The target was programmed cell death protein 5.

Target sequence: MADEELEALRKQRMAELQAKHGDPSSDIAQQEAKQRESEMRNNILAQLLDQAARARLSNLALVKPEKAKAVENYLIQMGRFGQLGGKVTEQGLIEILEKVSQQTDKKTTVKFNRRKVLDSDEED

Starting nanobody, numbered sequentially along the chain: QVQLQESGGGLVQAGGSLRLSCAASGNVTSSYGMGWYRQAPGKEREFVAGIPEGLTIYADSVKGRFTISRDNAKNTVYLQMNSLKPEDTAVYYCAAHRLFSIEDYWGQGTQVTVSS

Predicted complex (target, then binder):
């Protein structure tokens, strides 16, 4: 009974806050949201990785940003599942990177062969 | 926005096999951490298996017996359960964990009963 009234009040307050955001395309609000997400990602990763592992992942992000992001997402989800026993070491990160690379290598091989066949309409 | 529907549960004798399916609808992408949890009567819900970024994770109690897989074209996650034991008896829930959000999506669950 009281919990249902409290939930209704909370939902009403959330709707009021959303209505008071009268500038839906504000560049400042969008930039602040991106900054907050980046800070949250970095804070979580700092809890999951030792310093050497974090440095290696940061360097990977400069060269292969999509691979680095996939590894970061995997680590965050492992933590969410409760499947990390402690901070991931640099060696542990290298092993994860090898798993991700094996999956990426399979996809690349198949993509090239298909494109060549489709784009050869004007052989004659 | 995300809806999850489990199927494939049932009654099976110890040593048998079952395959659970979790059909996802809505805006479920590969960035969601999809997995399975289970809850036995009188116990807390526990992790069983997950497949974040296509890489599998298993609870120690099911390693070697259960296999999780994902079909992105069908937006479906599967749990193949082999060598079932009576202690595997539980309601099995599919879950989708969104990155950087407290929003989790859960199915209604499917009952698995393993008789001795």
């Amino acid at each position: 009974m009281a919990d249902e009234e409290l939930e209704a009040l909370r939902k009403q307050r959330m709707a009021e806050l959303q209505a008071k955001h009268g500038d839906p395309s504000s560049d400042i609000a969008q930039q602040e949201a991106k900054q907050r997400e980046s800070e949250m990602r970095n804070n979580i990763l700092a809890q999951l990785l030792d310093q050497a592992a974090r440095a290696r992942l940061s360097n990977l992000a400069l060269v292969k940003p999509e691979k680095a992001k996939a590894v970061e997402n995997y680590l965050i989800q492992m933590g969410r599942f409760g499947q990390l026993g402690g901070k991931v070491t640099e060696q542990g990160l290298i092993e994860i990177l090898e798993k991700v690379s094996q999956q990426t290598d399979k996809k690349t091989t198949v993509k090239f062969n298909r494109r060549k066949v489709l784009d050869s309409d004007e052989e004659d | 926005q995300v809806q999850l529907q489990e199927s494939g549960g049932g009654l099976v004798q110890a040593g048998g096999s079952l395959r659970l399916s979790c059909a996802a609808s809505g805006n479920v992408t590969s960035s969601y951490g999809m997995g399975w949890y289970r809850q036995a009567p009188g116990k807390e819900r526990e992790f069983v298996a997950g497949i974040p970024e296509g890489l599998t994770i298993y609870a120690d109690s099911v390693k070697g017996r259960f296999t999780i897989s994902r079909d992105n074209a069908k937006n479906t996650v599967y749990l193949q359960m082999n060598s079932l034991k009576p202690e595997d008896t539980a309601v099995y829930y599919c879950a989708a964990h969104r990155l950087f959000s407290i929003e989790d999506y859960w199915g209604q669950g499917t009952q698995v009963t393993v008789s001795s």

All structures and changes in binding described here came from computation, not experiment.

## Mutant 1: G33I

The CDR1 replacement G33I was predicted to diminish binding sharply relative to the starting design, the first reference. Glycine had only grazed target Q77 and F81, and with isoleucine the nanobody could not be placed reliably. A branched side chain may have lacked room in this setting.

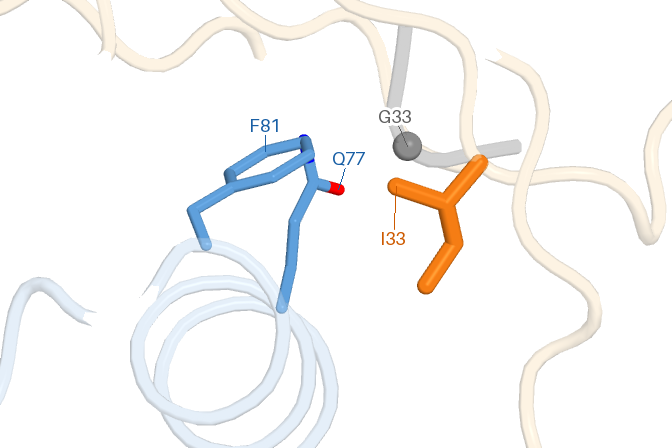
G33I beside target Q77 and F81, with the old residue in gray, the new one in orange and the target in blue. Only one of the repeated predictions is pictured each time, with dashes for its possible hydrogen bonds; only those that persist from model to model count as bonds in the text.

## Mutant 2: G33I, I57L, L99Y

Combining G33I with I57L in CDR2 and L99Y in CDR3 had a negative predicted effect. Binder I57 had rested against target Y74, M78, F81 and Q83, and binder L99 against target N73, I76 and Q77. No dependable complex emerged, possibly because of G33I again.

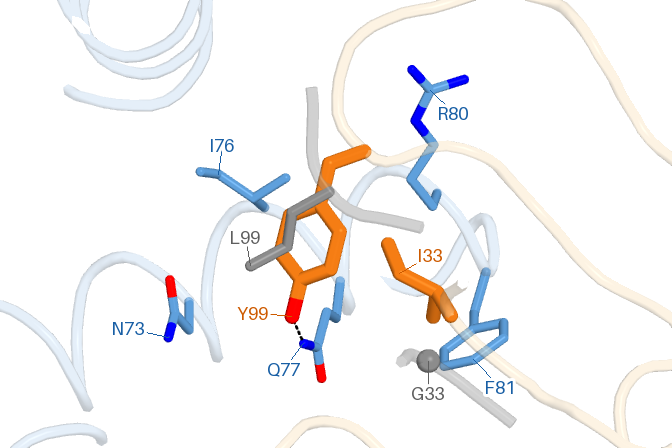
L99Y and G33I with target N73, I76, Q77, R80 and F81.

## Mutant 3: A59E, L99S, D104Y

The predicted effect of A59E in CDR2 with L99S and D104Y in CDR3 was strongly negative. Binder A59 had made no lasting contact, but serine shortened the hydrophobic side chain at 99, and tyrosine could not reproduce D104's salt bridge to target R80. Either loss could have mattered, though the binding geometry was too uncertain to tell.

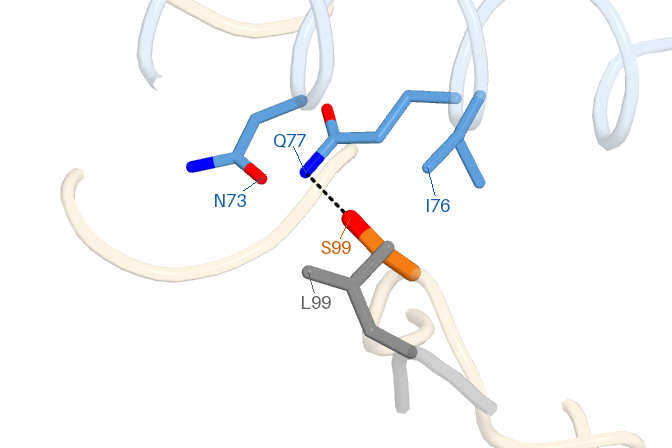
L99S near target N73, I76 and Q77.

## Mutant 4: E53T

On its own, E53T in CDR2 was predicted to diminish binding greatly. The glutamate had lain against target N73 and Y74, and the mutant found no convincing placement. Short, beta-branched threonine may have suited this loop poorly.

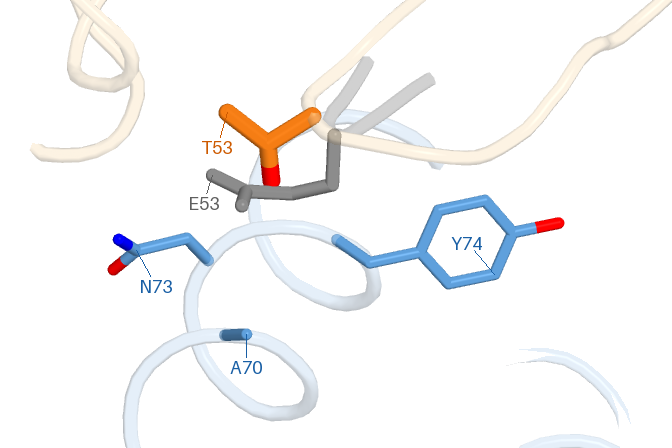
E53T overlaid on the reference pose, with target A70, N73 and Y74.

## Mutant 5: T56V

For T56V in CDR2, the predicted effect was negative. The replacement exchanged a hydroxyl for a methyl group, but neither residue touched the target consistently, so the contacts did not explain the loss.

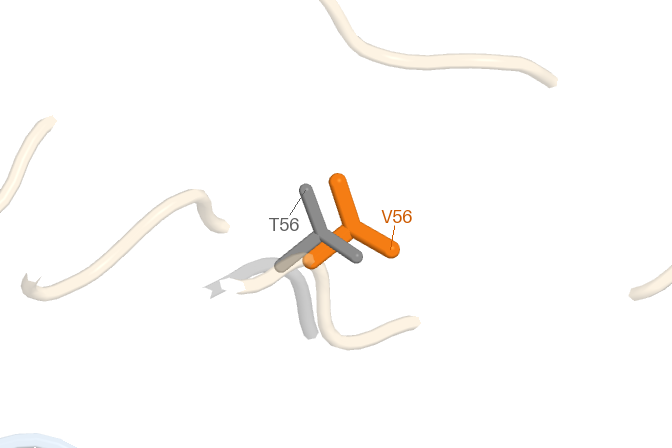
T56V, with no target residue near enough to draw.

## Mutant 6: E53T, L55V

Pairing E53T with L55V in CDR2 was predicted to diminish binding severely. Binder L55 had reached target Y74 and Q103, while valine's contacts could not be established. Since E53T had already done badly alone, this said little about valine.

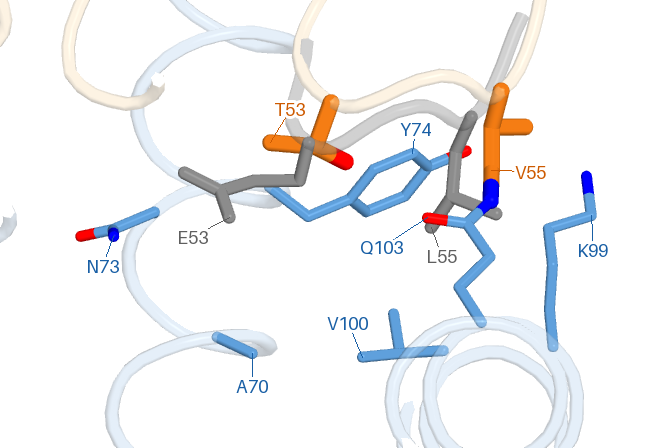
L55V and E53T among target residues including N73, Y74 and Q103.

## Mutant 7: P52F, E53Q

The CDR2 replacements P52F and E53Q left predicted binding essentially unchanged, and the reference stayed. Proline had contacted target Y74, Q77 and F81, whereas phenylalanine lay against N73 and Q77. Binder Q53 made no stable contact, and framework Y37 lost touch with target F81. Gains and losses may have cancelled.

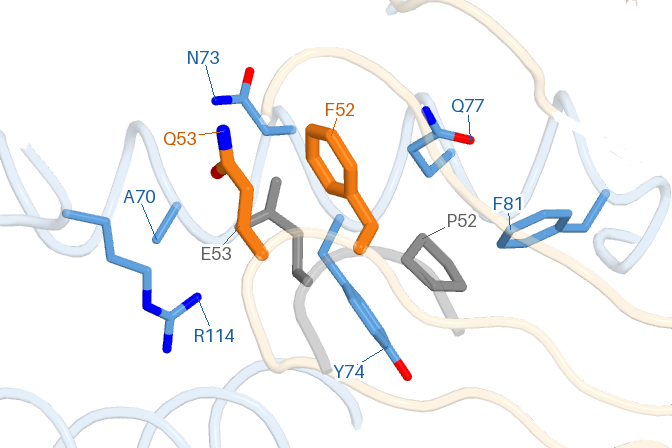
P52F and E53Q with target residues including N73, Y74, Q77 and F81.

## Mutant 8: G54Y, Y58H

Together, G54Y and Y58H in CDR2 had a large negative predicted effect. Binder G54 had formed a backbone hydrogen bond with target Q103, while binder Y58 only brushed target Q83. The mutant gave no trustworthy pose; replacing flexible glycine with a bulky ring perhaps strained the loop.

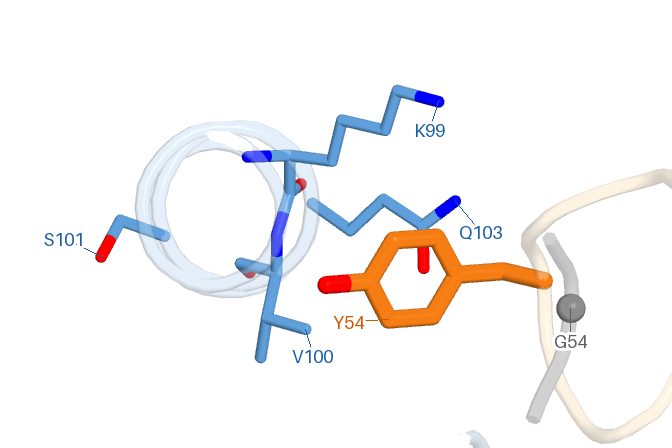
G54Y overlaid on the reference pose, with target K99, V100, S101 and Q103.

## Mutant 9: L99Y, F100L, S101G

The CDR3 replacements L99Y, F100L and S101G were predicted to boost binding, and this mutant became the reference. Tyrosine kept target N73 and Q77 but released I76. Leucine kept target E37 and R41 while giving up phenylalanine's contacts with M40, I44 and I76. Glycine merely skimmed target M40 and R80, without serine's backbone hydrogen bond to R80. CDR2 also lost some packing, so the contacts did not explain the gain, and no single replacement could be credited.

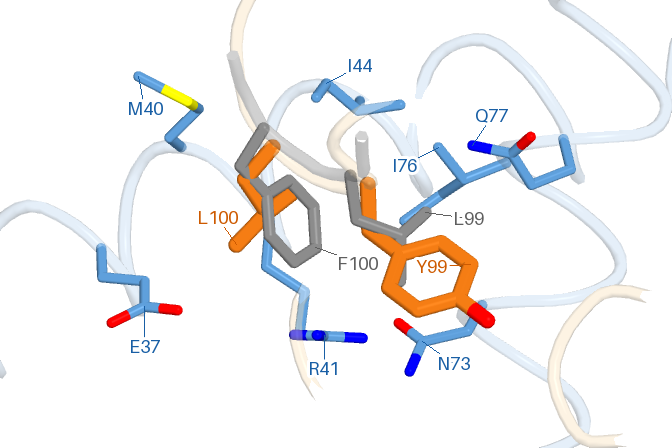
F100L and L99Y with target E37, M40, R41, I44, N73, I76 and Q77.

## Mutant 10: P52F, R98Y

Adding P52F in CDR2 and R98Y in CDR3 had a positive predicted effect, and both were carried forward. Phenylalanine traded target Y74 for N73 while retaining Q77. Tyrosine preserved the backbone hydrogen bond to target R80 and also reached E16. The nanobody shifted, bringing its L55 against target A70 and Q103 and its I57 against target Q77, while its E53 lost a hydrogen bond to target N73. This reseating of CDR2 may have helped.

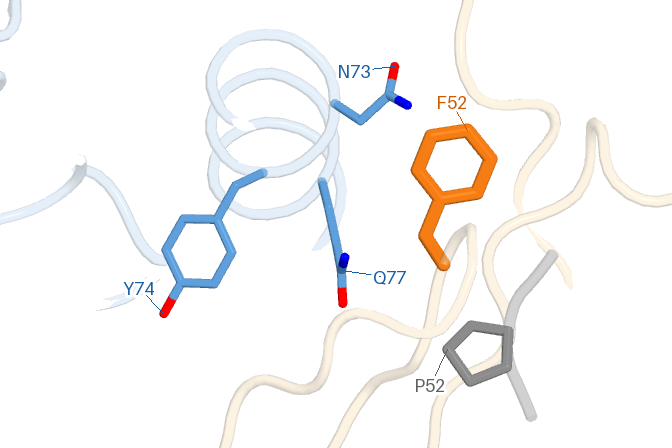
P52F beside target N73, Y74 and Q77.

## Mutant 11: G33Q, G35M, G50T

G33Q and G35M in CDR1, with G50T in CDR2, were predicted to diminish binding substantially. All three glycines had lightly touched target F81, and no reliable complex was obtained without them. Adding three side chains at once plausibly crowded that ring.

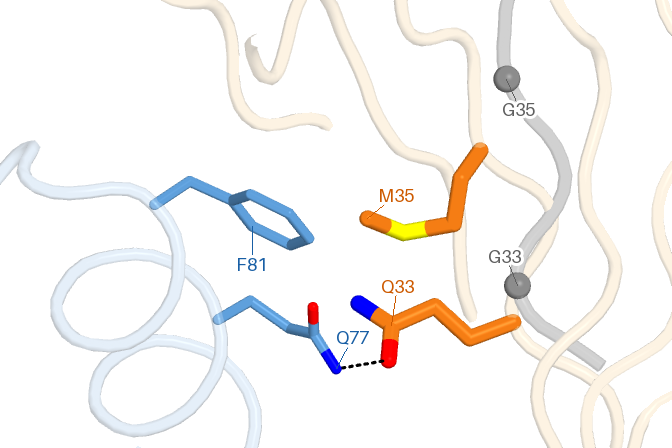
G33Q and G35M near target Q77 and F81.

## Mutant 12: M34Y, L55W

With M34Y in CDR1 and L55W in CDR2, the predicted effect was heavily negative. Binder position 34 remained at the fringe of target F81. Tryptophan kept target Y74 and Q103 but lost leucine's contact with A70 and backbone hydrogen bond to Q77. The pose moved, and binder T56 and I57 also lost contacts, suggesting that the larger rings displaced CDR2. A new hydrogen bond from binder Y99 to target R41 did not compensate.

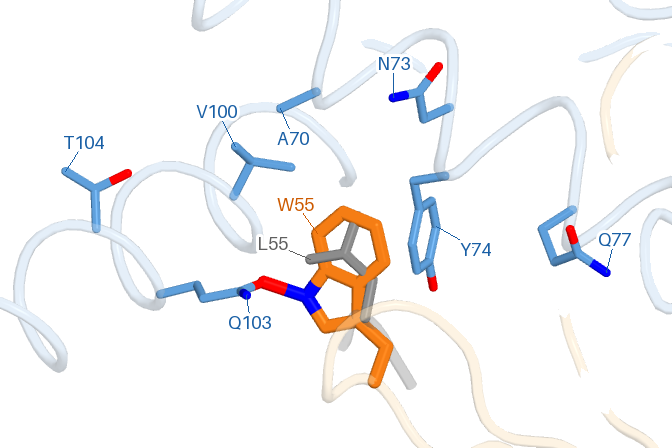
L55W among target residues including A70, Y74, Q77 and Q103.

## Mutant 13: F52P

The CDR2 reversion F52P was predicted to diminish binding. Proline settled against target Y74, Q77 and F81, and the nanobody moved. Binder L55 left target A70, binder I57 left target Q77, and the backbone hydrogen bond to target Q103 passed from binder T56 to G54. This isolated a benefit of F52 in this background, possibly through how it positioned the loop.

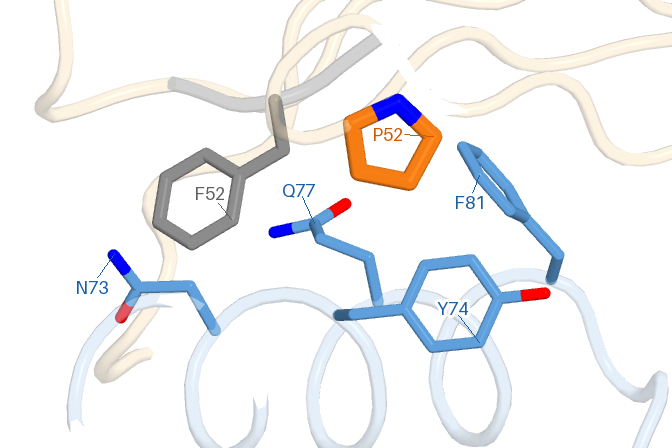
F52P with target N73, Y74, Q77 and F81.

## Mutant 14: G33I

Made on the current reference, G33I in CDR1 was predicted to boost binding, and it was kept. Where glycine had scarcely met target F81, isoleucine nestled against I76, Q77, R80 and F81. Framework Y37 regained target F81, although binder E103 lost a backbone hydrogen bond to target R80. The same replacement had been very unfavorable in mutant 1, so the intervening CDR2 and CDR3 changes had presumably made room for a hydrophobic side chain.

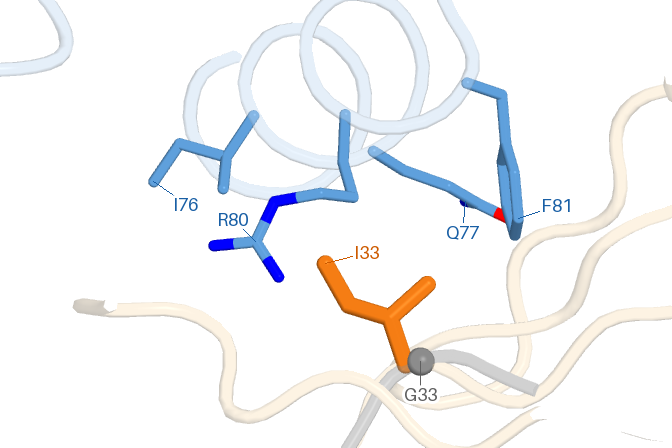
G33I with target I76, Q77, R80 and F81.

## Mutant 15: G50L, Y99Q

G50L in CDR2 plus Y99Q in CDR3 produced a strongly negative predicted effect. Binder G50 had sat just within reach of target Q77 and F81, and binder Y99 had leaned on target I76. The mutant's placement was uncertain, leaving both crowding by leucine and loss of the aromatic ring as possible causes.

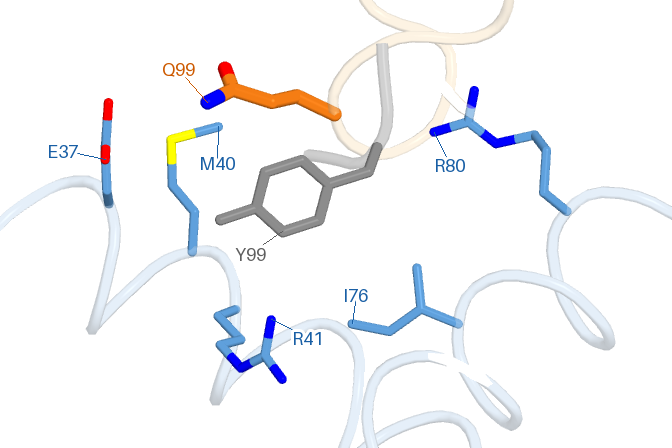
Y99Q overlaid on the reference pose, with target E37, M40, R41, I76 and R80.

## Mutant 16: L55V, G101S

L55V in CDR2 and G101S in CDR3 were roughly neutral for predicted binding and were not adopted. Valine exchanged target Q103 for N73, keeping A70, Y74 and the backbone hydrogen bond to Q77. Serine, like glycine, made a backbone hydrogen bond to target R80. Preserving these bonds may explain the tolerance.

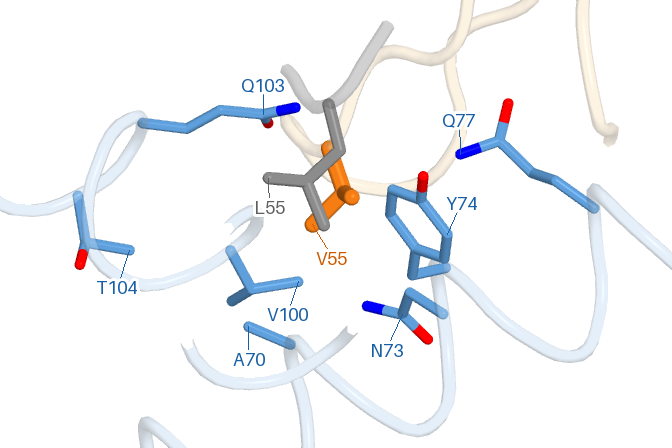
L55V among target residues including A70, N73, Y74, Q77 and Q103.

## Final design

Mutant 14 was the best overall, with predicted binding far better than at the start. It carried G33I, P52F, R98Y, L99Y, F100L and S101G.

Final sequence: QVQLQESGGGLVQAGGSLRLSCAASGNVTSSYIMGWYRQAPGKEREFVAGIFEGLTIYADSVKGRFTISRDNAKNTVYLQMNSLKPEDTAVYYCAAHYYLGIEDYWGQGTQVTVSS

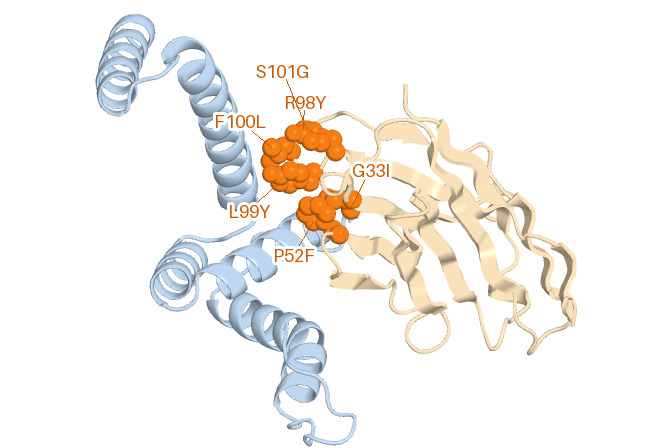
The final complex, with the target in pale blue, the nanobody in pale orange and side chains differing from the start as orange spheres.

## What the predictions favored

The predictions favored hydrophobic and aromatic packing along the target helix from A70 to F81. Binder I33, Y37, F47, I57 and H97 surrounded target F81. In CDR2, the preference was for phenylalanine at 52 against target N73 and Q77, a modest aliphatic residue at 55, and threonine over valine at 56, with backbone hydrogen bonds to target Q77 and Q103. CDR3 held target R80 through acidic D104 and backbone bonds at 98 and 101. Its aromatic Y99 covered target I76, and its L100 lay against target E37, M40 and R41.

The predictions disfavored threonine at binder position 53. They also went against combinations that enlarged binder G35, G50 or G54, put large rings at 34 and 55, placed serine or glutamine at 99, or removed the acid at 104, although those effects were not separated. Isoleucine at 33 was favored only after the other loops had changed, so a replacement rejected in one background could merit another try in the next.